Mutating a nanobody against the exodeoxyribonuclease 7 small subunit

The target is the exodeoxyribonuclease 7 small subunit from Chloroflexota.

Target sequence: MAKANPAVEQLTYEQALQELEKILADLESESRGLDDTMNLFERGRQLIQHCQTLLDKAELKVRTLGQNNDIEETED

Starting nanobody, numbered sequentially along the chain: QVQLVESGGGSVQAGGSLRLSCAASGNTLLIYAMGWFRQAPGKEREGVAALRSLNGKTYYADSVKGRFTVSLDNAKNTVYLQMNSLKPEDTALYYCAALRLPGLGLLNPNNPNLYWGQGTQVTVSA

The predicted pose of the binder on its target:
């Protein structure tokens, strides 16, 4: 369904990472109810997958420009 | 907090094999990647192999490619390193590591978001 959670696909890498950091902190605190905890976990999984997709695209661009097979060591 | 416990280290002769295990416990939700690093005496810690948790994609240092295999058992939150055709140059303290936030450089030991195990010694004699 295109409306379910369109914000994740539209986030920049930096926005997604920032939200994921907040989710991890919230899950560590255990300060929320069960339903909220499940929603944070599901949102976190979506954010991780989105970041992974963006990083894969960035890896491909860097390989094309620099011809470097070890790009994960250079883009931290 | 995530806790990592390595096992499976030991001594073998060159050409031999070892399998390292790393069990993750504690707050293991949303781990982005897990992997192995090593540090030989007098050298800096270096990445050996890593695996992204969601899609299983693997990454290897060139020095171990074709000899080492990293794998993950999601049900047990345990990552393995199968080390074949071992060489004396593989002698090192091997560390398990987990990455909680996405990023490039899965084999970069200076990534500030890495959580570390205590290490397990691997010694390969001629």
């Amino acid at each position: 369904m295109a409306k379910a959670n369109p914000a994740v696909e539209q986030l920049t890498y930096e926005q997604a990472l920032q939200e994921l950091e907040k989710i991890l902190a919230d899950l560590e605190s255990e300060s929320r109810g069960l339903d909220d905890t499940m929603n944070l976990f599901e949102r976190g999984r979506q954010l991780i997958q989105h970041c992974q997709t963006l990083l894969d695209k960035a890896e491909l661009k860097v390989r094309t420009l620099g011809q470097n097979n070890d790009i994960e060591e250079t883009e931290d | 907090q995530v806790q990592l416990v390595e096992s499976g280290g030991g001594s073998v002769q060159a050409g031999g094999s070892l399998r390292l295990s790393c069990a993750a416990s504690g707050n293991t939700l949303l781990i982005y990647a897990m992997g192995w690093f090593r540090q030989a005496p007098g050298k800096e810690r270096e990445g050996v192999a890593a695996l992204r948790s969601l899609n299983g994609k693997t990454y290897y240092a060139d020095s171990v490619k074709g000899r080492f295999t990293v794998s993950l058992d999601n049900a047990k939150n345990t990552v393995y390193l199968q080390m074949n055709s071992l060489k004396p140059e593989d002698t090192a303290l091997y560390y398990c590591a987990a990455l909680r936030l996405p990023g490039l450089g899965l084999l970069n030991p200076n990534n500030p978001n890495l959580y570390w195990g205590q290490g397990t010694q691997v010694t390969v004699s001629a």

All structures and outcomes here are computed predictions that have not been tested experimentally.

1. The binder mutation p.Leu29Met replaces a CDR1 leucine that rests against target Phe41. No effect on affinity is expected, so the starting design remains the baseline. Methionine keeps that contact and also reaches target Leu27, apparently an even trade between hydrophobic side chains.

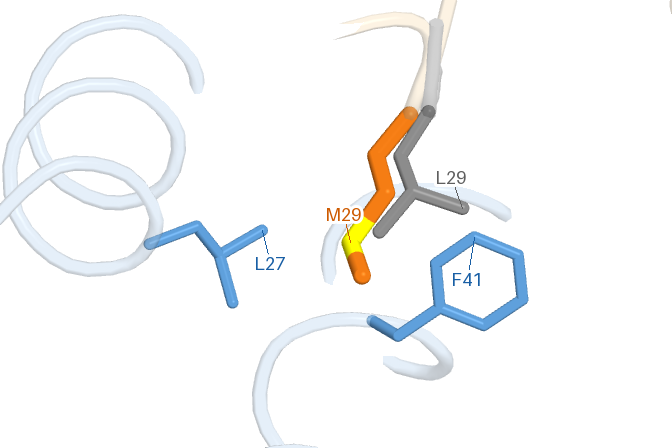
The p.Leu29Met site, with the old side chain gray, the new one orange, and target Leu27 and Phe41 blue. These views use one predicted model apiece and draw its polar contacts as dashes; a bond that most other predictions lack is treated as absent in the text.

2. In CDR3, p.Leu104Thr shortens a side chain lying against target Leu55. Predicted binding is, tentatively, unchanged, and leucine stays. Threonine only grazes Leu55, which suggests that this contact contributes little.

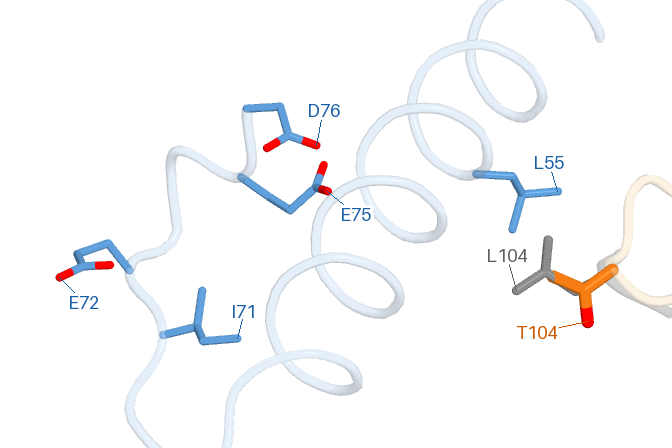
The p.Leu104Thr site with target Leu55, Ile71 and Glu72.

3. Also in CDR3, p.Leu101Phe alters a leucine nestled among target Leu17, Leu20, Glu21 and Leu24. The mutation seems unfavorable to predicted binding and is dropped. The variant has no reliable pose, but this patch of helix probably suits leucine's shape better than a rigid ring.

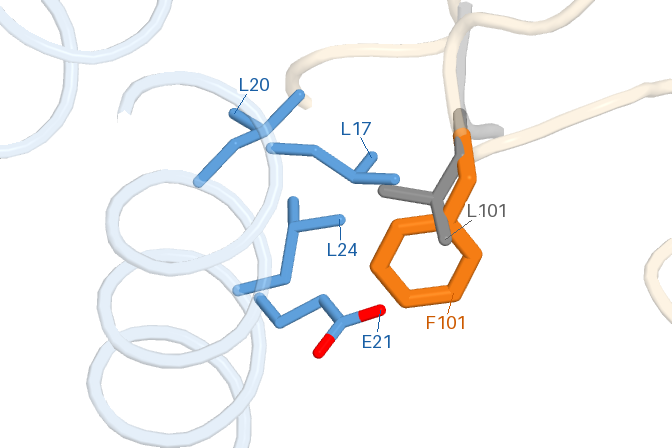
The p.Leu101Phe site with target Leu17, Leu20, Glu21 and Leu24.

4. With p.Leu29Ser, the CDR1 leucine on target Phe41 becomes small and polar. Predicted affinity is maintained, and the baseline stands. Even serine still meets Phe41, so the position appears to ask little of its side chain.

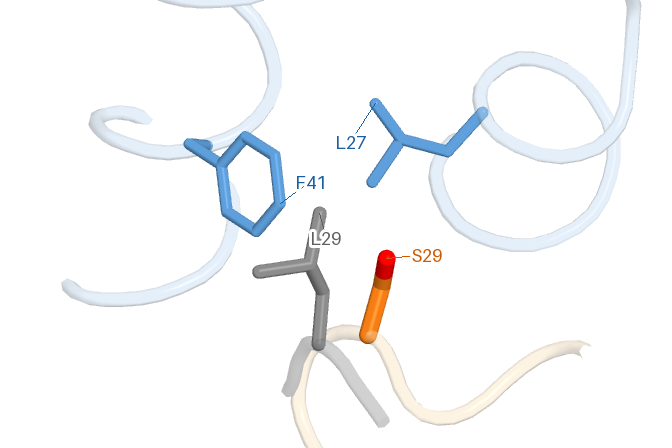
The p.Leu29Ser site with target Leu27 and Phe41.

5. The mutation p.Asn108Thr changes a CDR3 residue with no consistent target contact. The expected effect on affinity is negligible, and asparagine stays. Threonine just brushes target Glu73, probably too lightly to matter.

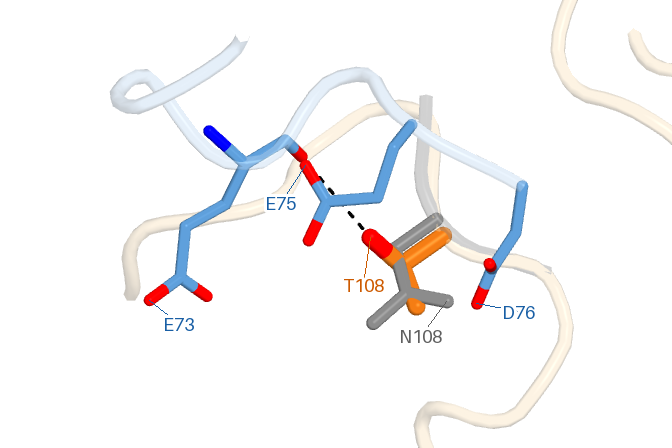
The p.Asn108Thr site with target Glu73, Glu75 and Asp76.

6. In CDR3, p.Arg100Phe replaces an arginine that lies on target Leu24 and forms a salt bridge with target Glu28. Predicted binding is tentatively improved, and this variant becomes the baseline. Phenylalanine gives up the bridge but stays on Leu24, where a nonpolar ring may be worth more than an exposed ion pair. Elsewhere, binder Lys57 gains a salt bridge to target Glu59 and binder Pro102 reaches target Ile48, while binder Asn27 packs less against Glu28.

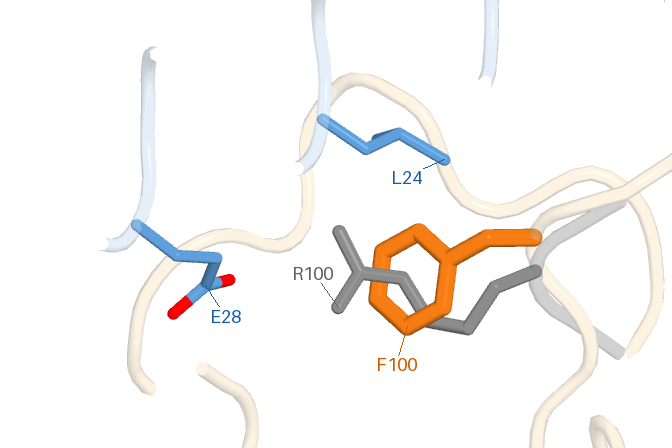
The p.Arg100Phe site with target Leu24 and Glu28.

7. The mutation p.Gly103Met adds a side chain where CDR3 only skims target Tyr13 and Leu55. It appears to favor binding in the prediction and joins Phe100 in the baseline. Methionine touches those residues just as lightly, and binder Leu101 loses target Leu24, so the contacts do not explain the gain.

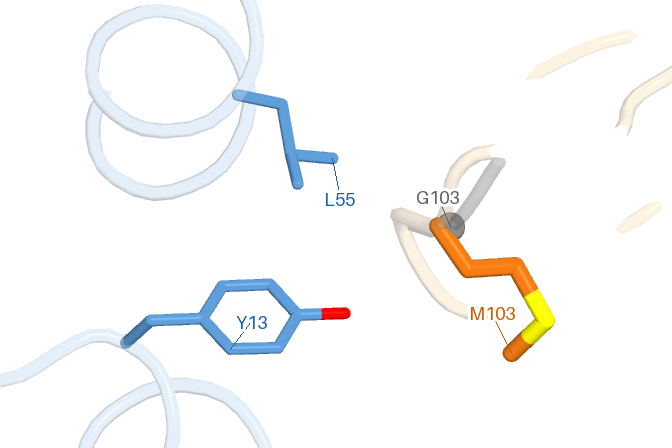
The p.Gly103Met site with target Tyr13 and Leu55.

8. On this baseline, p.Leu29Met again replaces the leucine against target Phe41. Computed affinity holds steady, and the mutation is not kept. Methionine contacts only Phe41 this time, consistent with a tolerant position.

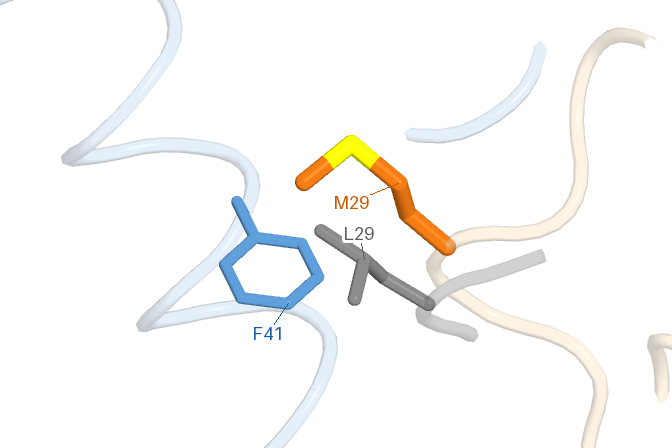
The p.Leu29Met site with target Phe41.

9. This round combines p.Leu104Arg, p.Leu107Ala and p.Asn111Phe in CDR3. Leu104 rests on target Leu55, while the other two make no lasting target contact. The predicted effect on affinity is strongly detrimental, and the set is discarded. No dependable pose emerges. A charge beside Leu55 or a disturbed loop could be responsible, but the mutations cannot be judged separately.

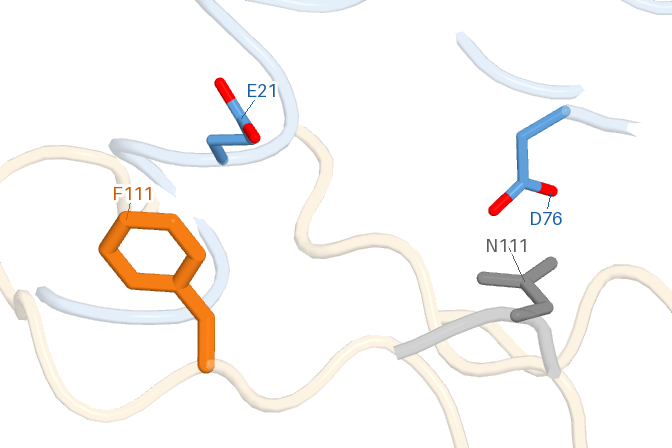
The p.Asn111Phe site, with the variant overlaid on the baseline's pose, and target Glu21 and Asp76.

10. With p.Phe100Asp, an acid replaces the CDR3 ring on target Leu24. Binding, as far as the prediction goes, is greatly reduced, so phenylalanine stays. Aspartate still meets Leu24, and new contacts form from binder Gln1 to target Glu28 and from binder Pro102 to target Leu17. A short carboxylate probably covers leucine poorly and may be repelled by Glu28, with which arginine could pair.

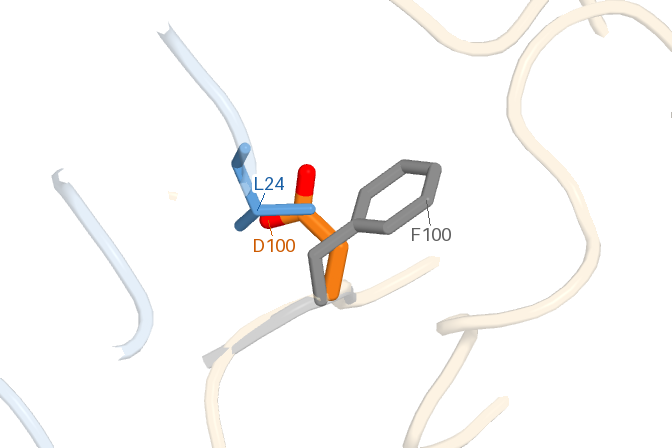
The p.Phe100Asp site with target Leu24.

11. The mutation p.Leu106Lys puts a charge on a CDR3 position with no persistent target contact. It seems highly unfavorable to modelled binding and is dropped. The complex cannot be placed with confidence, and the contacts offer no explanation. Perhaps leucine supports the loop's own fold.

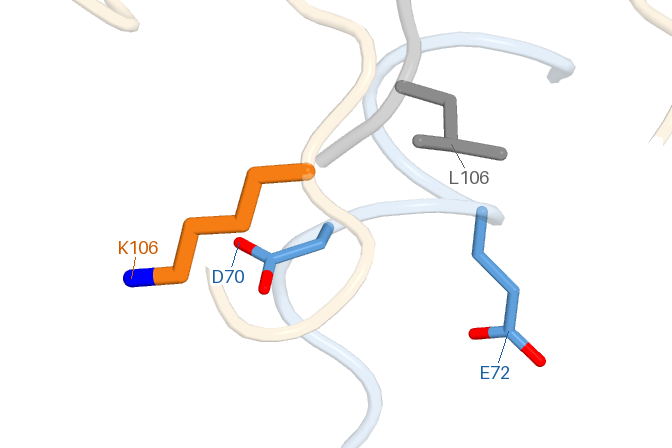
The p.Leu106Lys site with target Asp70 and Glu72.

12. In p.Leu101Gly, CDR3 loses the side chain that sits against target Leu17, Leu20 and Glu21. Predicted affinity falls sharply from the baseline, and leucine is retained. Again there is no reliable pose. Glycine would leave the patch uncovered and loosen the loop, and together with phenylalanine it suggests a need for a medium-sized aliphatic residue.

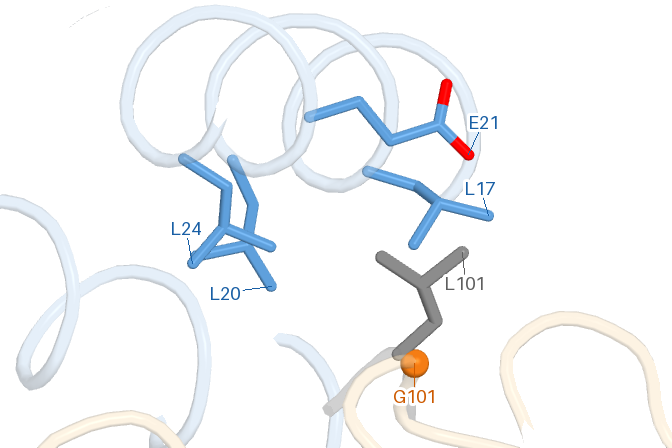
The p.Leu101Gly site with target Leu17, Leu20, Glu21 and Leu24.

13. Here p.Leu30Ile in CDR1 accompanies p.Leu106Pro and p.Asn111Ser in CDR3. Leu30 sits among target Leu24, Phe41, Gly44, Arg45 and Ile48, while the other two have no stable target contact. The expected effect on affinity is severely detrimental, and none is kept. The pose is uncertain. Isoleucine's branching might fit badly, but position 106 has already appeared sensitive, so the cause stays open.

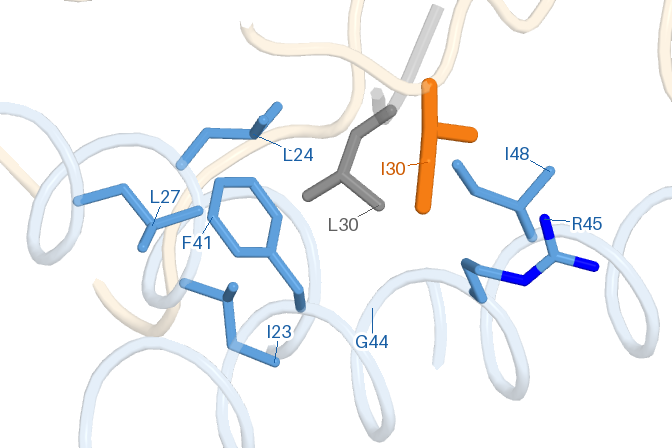
The p.Leu30Ile site, with the variant overlaid on the baseline's pose, and target Leu24, Phe41, Gly44, Arg45 and Ile48.

14. This round joins p.Leu29Met with p.Asn55Asp and p.Tyr59Met in CDR2. Leu29 lies on target Phe41, Asn55 grazes target Gln52 and Asp56, and Tyr59 grazes target Glu59. Predicted binding is tentatively improved, and all three enter the baseline. Met29 keeps Phe41, Met59 has no regular target contact, and Asp55 hydrogen-bonds to Gln52 despite the like charge of target Asp56 nearby. That bond may help, and Met29 alone was neutral, but no single mutation can be credited.

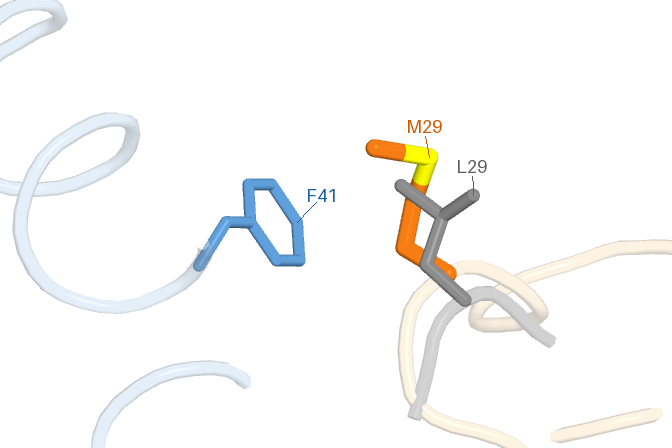
The p.Leu29Met site with target Phe41.

15. The mutation p.Leu30Glu places an acid where CDR1 meets target Leu24, Phe41, Gly44, Arg45 and Ile48. It appears unfavorable to predicted binding and is set aside. Glutamate keeps Phe41 and forms a salt bridge with Arg45, but loses the other three. Binder Met29 moves from Phe41 to target Leu20 and Leu24, binder Thr28 meets target Leu27, and binder Gln1 loses its backbone hydrogen bond to target Glu28. The ion pair probably cannot repay the lost hydrophobic fit.

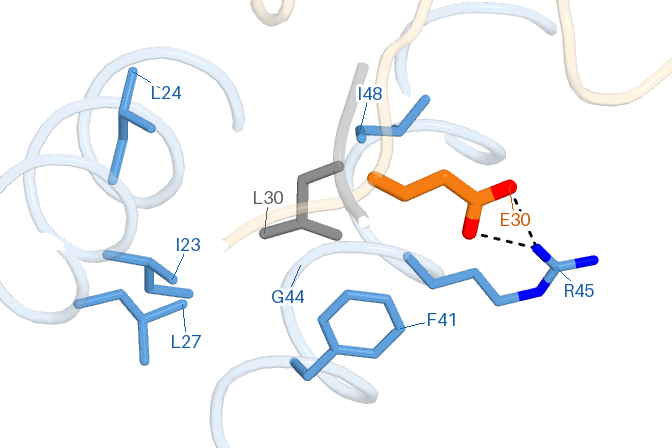
The p.Leu30Glu site with target Leu24, Phe41, Gly44, Arg45 and Ile48.

16. With p.Leu30Phe, a ring replaces the same leucine among target Leu24, Phe41, Gly44, Arg45 and Ile48. Computed affinity decreases steeply, and the baseline stands. Phenylalanine gains target Leu27 but loses Arg45, and binder Phe100 comes off Leu24. The ring may be too bulky, so shape seems to matter here as well as hydrophobicity.

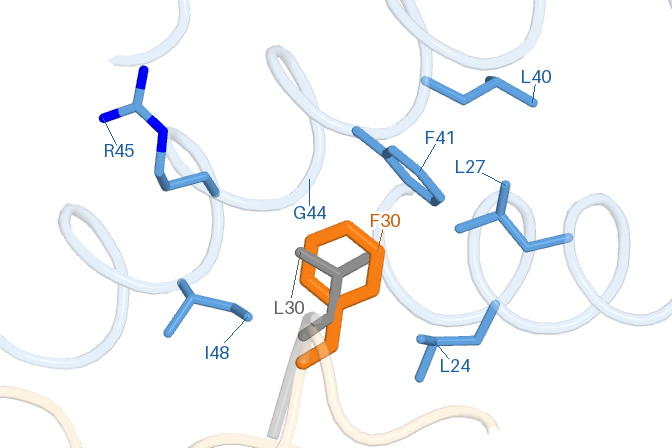
The p.Leu30Phe site with target Leu24, Leu27, Phe41, Gly44, Arg45 and Ile48.

The best design is the baseline from round 14, carrying p.Leu29Met, p.Asn55Asp, p.Tyr59Met, p.Arg100Phe and p.Gly103Met. It is predicted to bind far better than the start, with a confidently modelled interface.

Final sequence: QVQLVESGGGSVQAGGSLRLSCAASGNTMLIYAMGWFRQAPGKEREGVAALRSLDGKTMYADSVKGRFTVSLDNAKNTVYLQMNSLKPEDTALYYCAALFLPMLGLLNPNNPNLYWGQGTQVTVSA

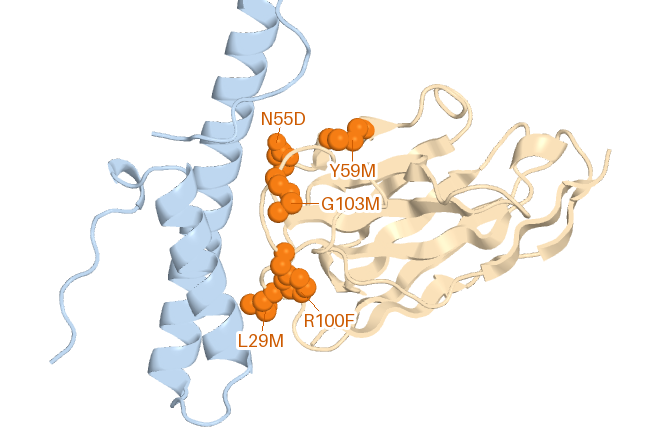
The whole final complex, with the target pale blue, the binder pale orange and the mutated side chains as orange spheres.

The predictions favor a binder that covers the target's hydrophobic helical face with closely fitting side chains. Leucine is preferred at binder position 30, between target Leu24, Phe41 and Ile48, and at 101, against target Leu17 and Leu20. Position 100 does best with phenylalanine on target Leu24. Binder Pro102, never varied, meets target Leu20, Ile48 and Cys51 and makes a backbone hydrogen bond to target Tyr13.

Polar contacts complete the modelled interface: binder Gln1 and Asn27 with target Glu28, binder Arg52 with target Asp56, and binder Asp55 with target Gln52. Methionine is favored at binder position 103 for unclear reasons, while 29, 104 and 108 tolerate the single substitutions tried. The predictions argue against phenylalanine at 30 or 101, acids at 30 or 100, glycine at 101, and lysine at 106, even though Leu106 has no steady hold on the target.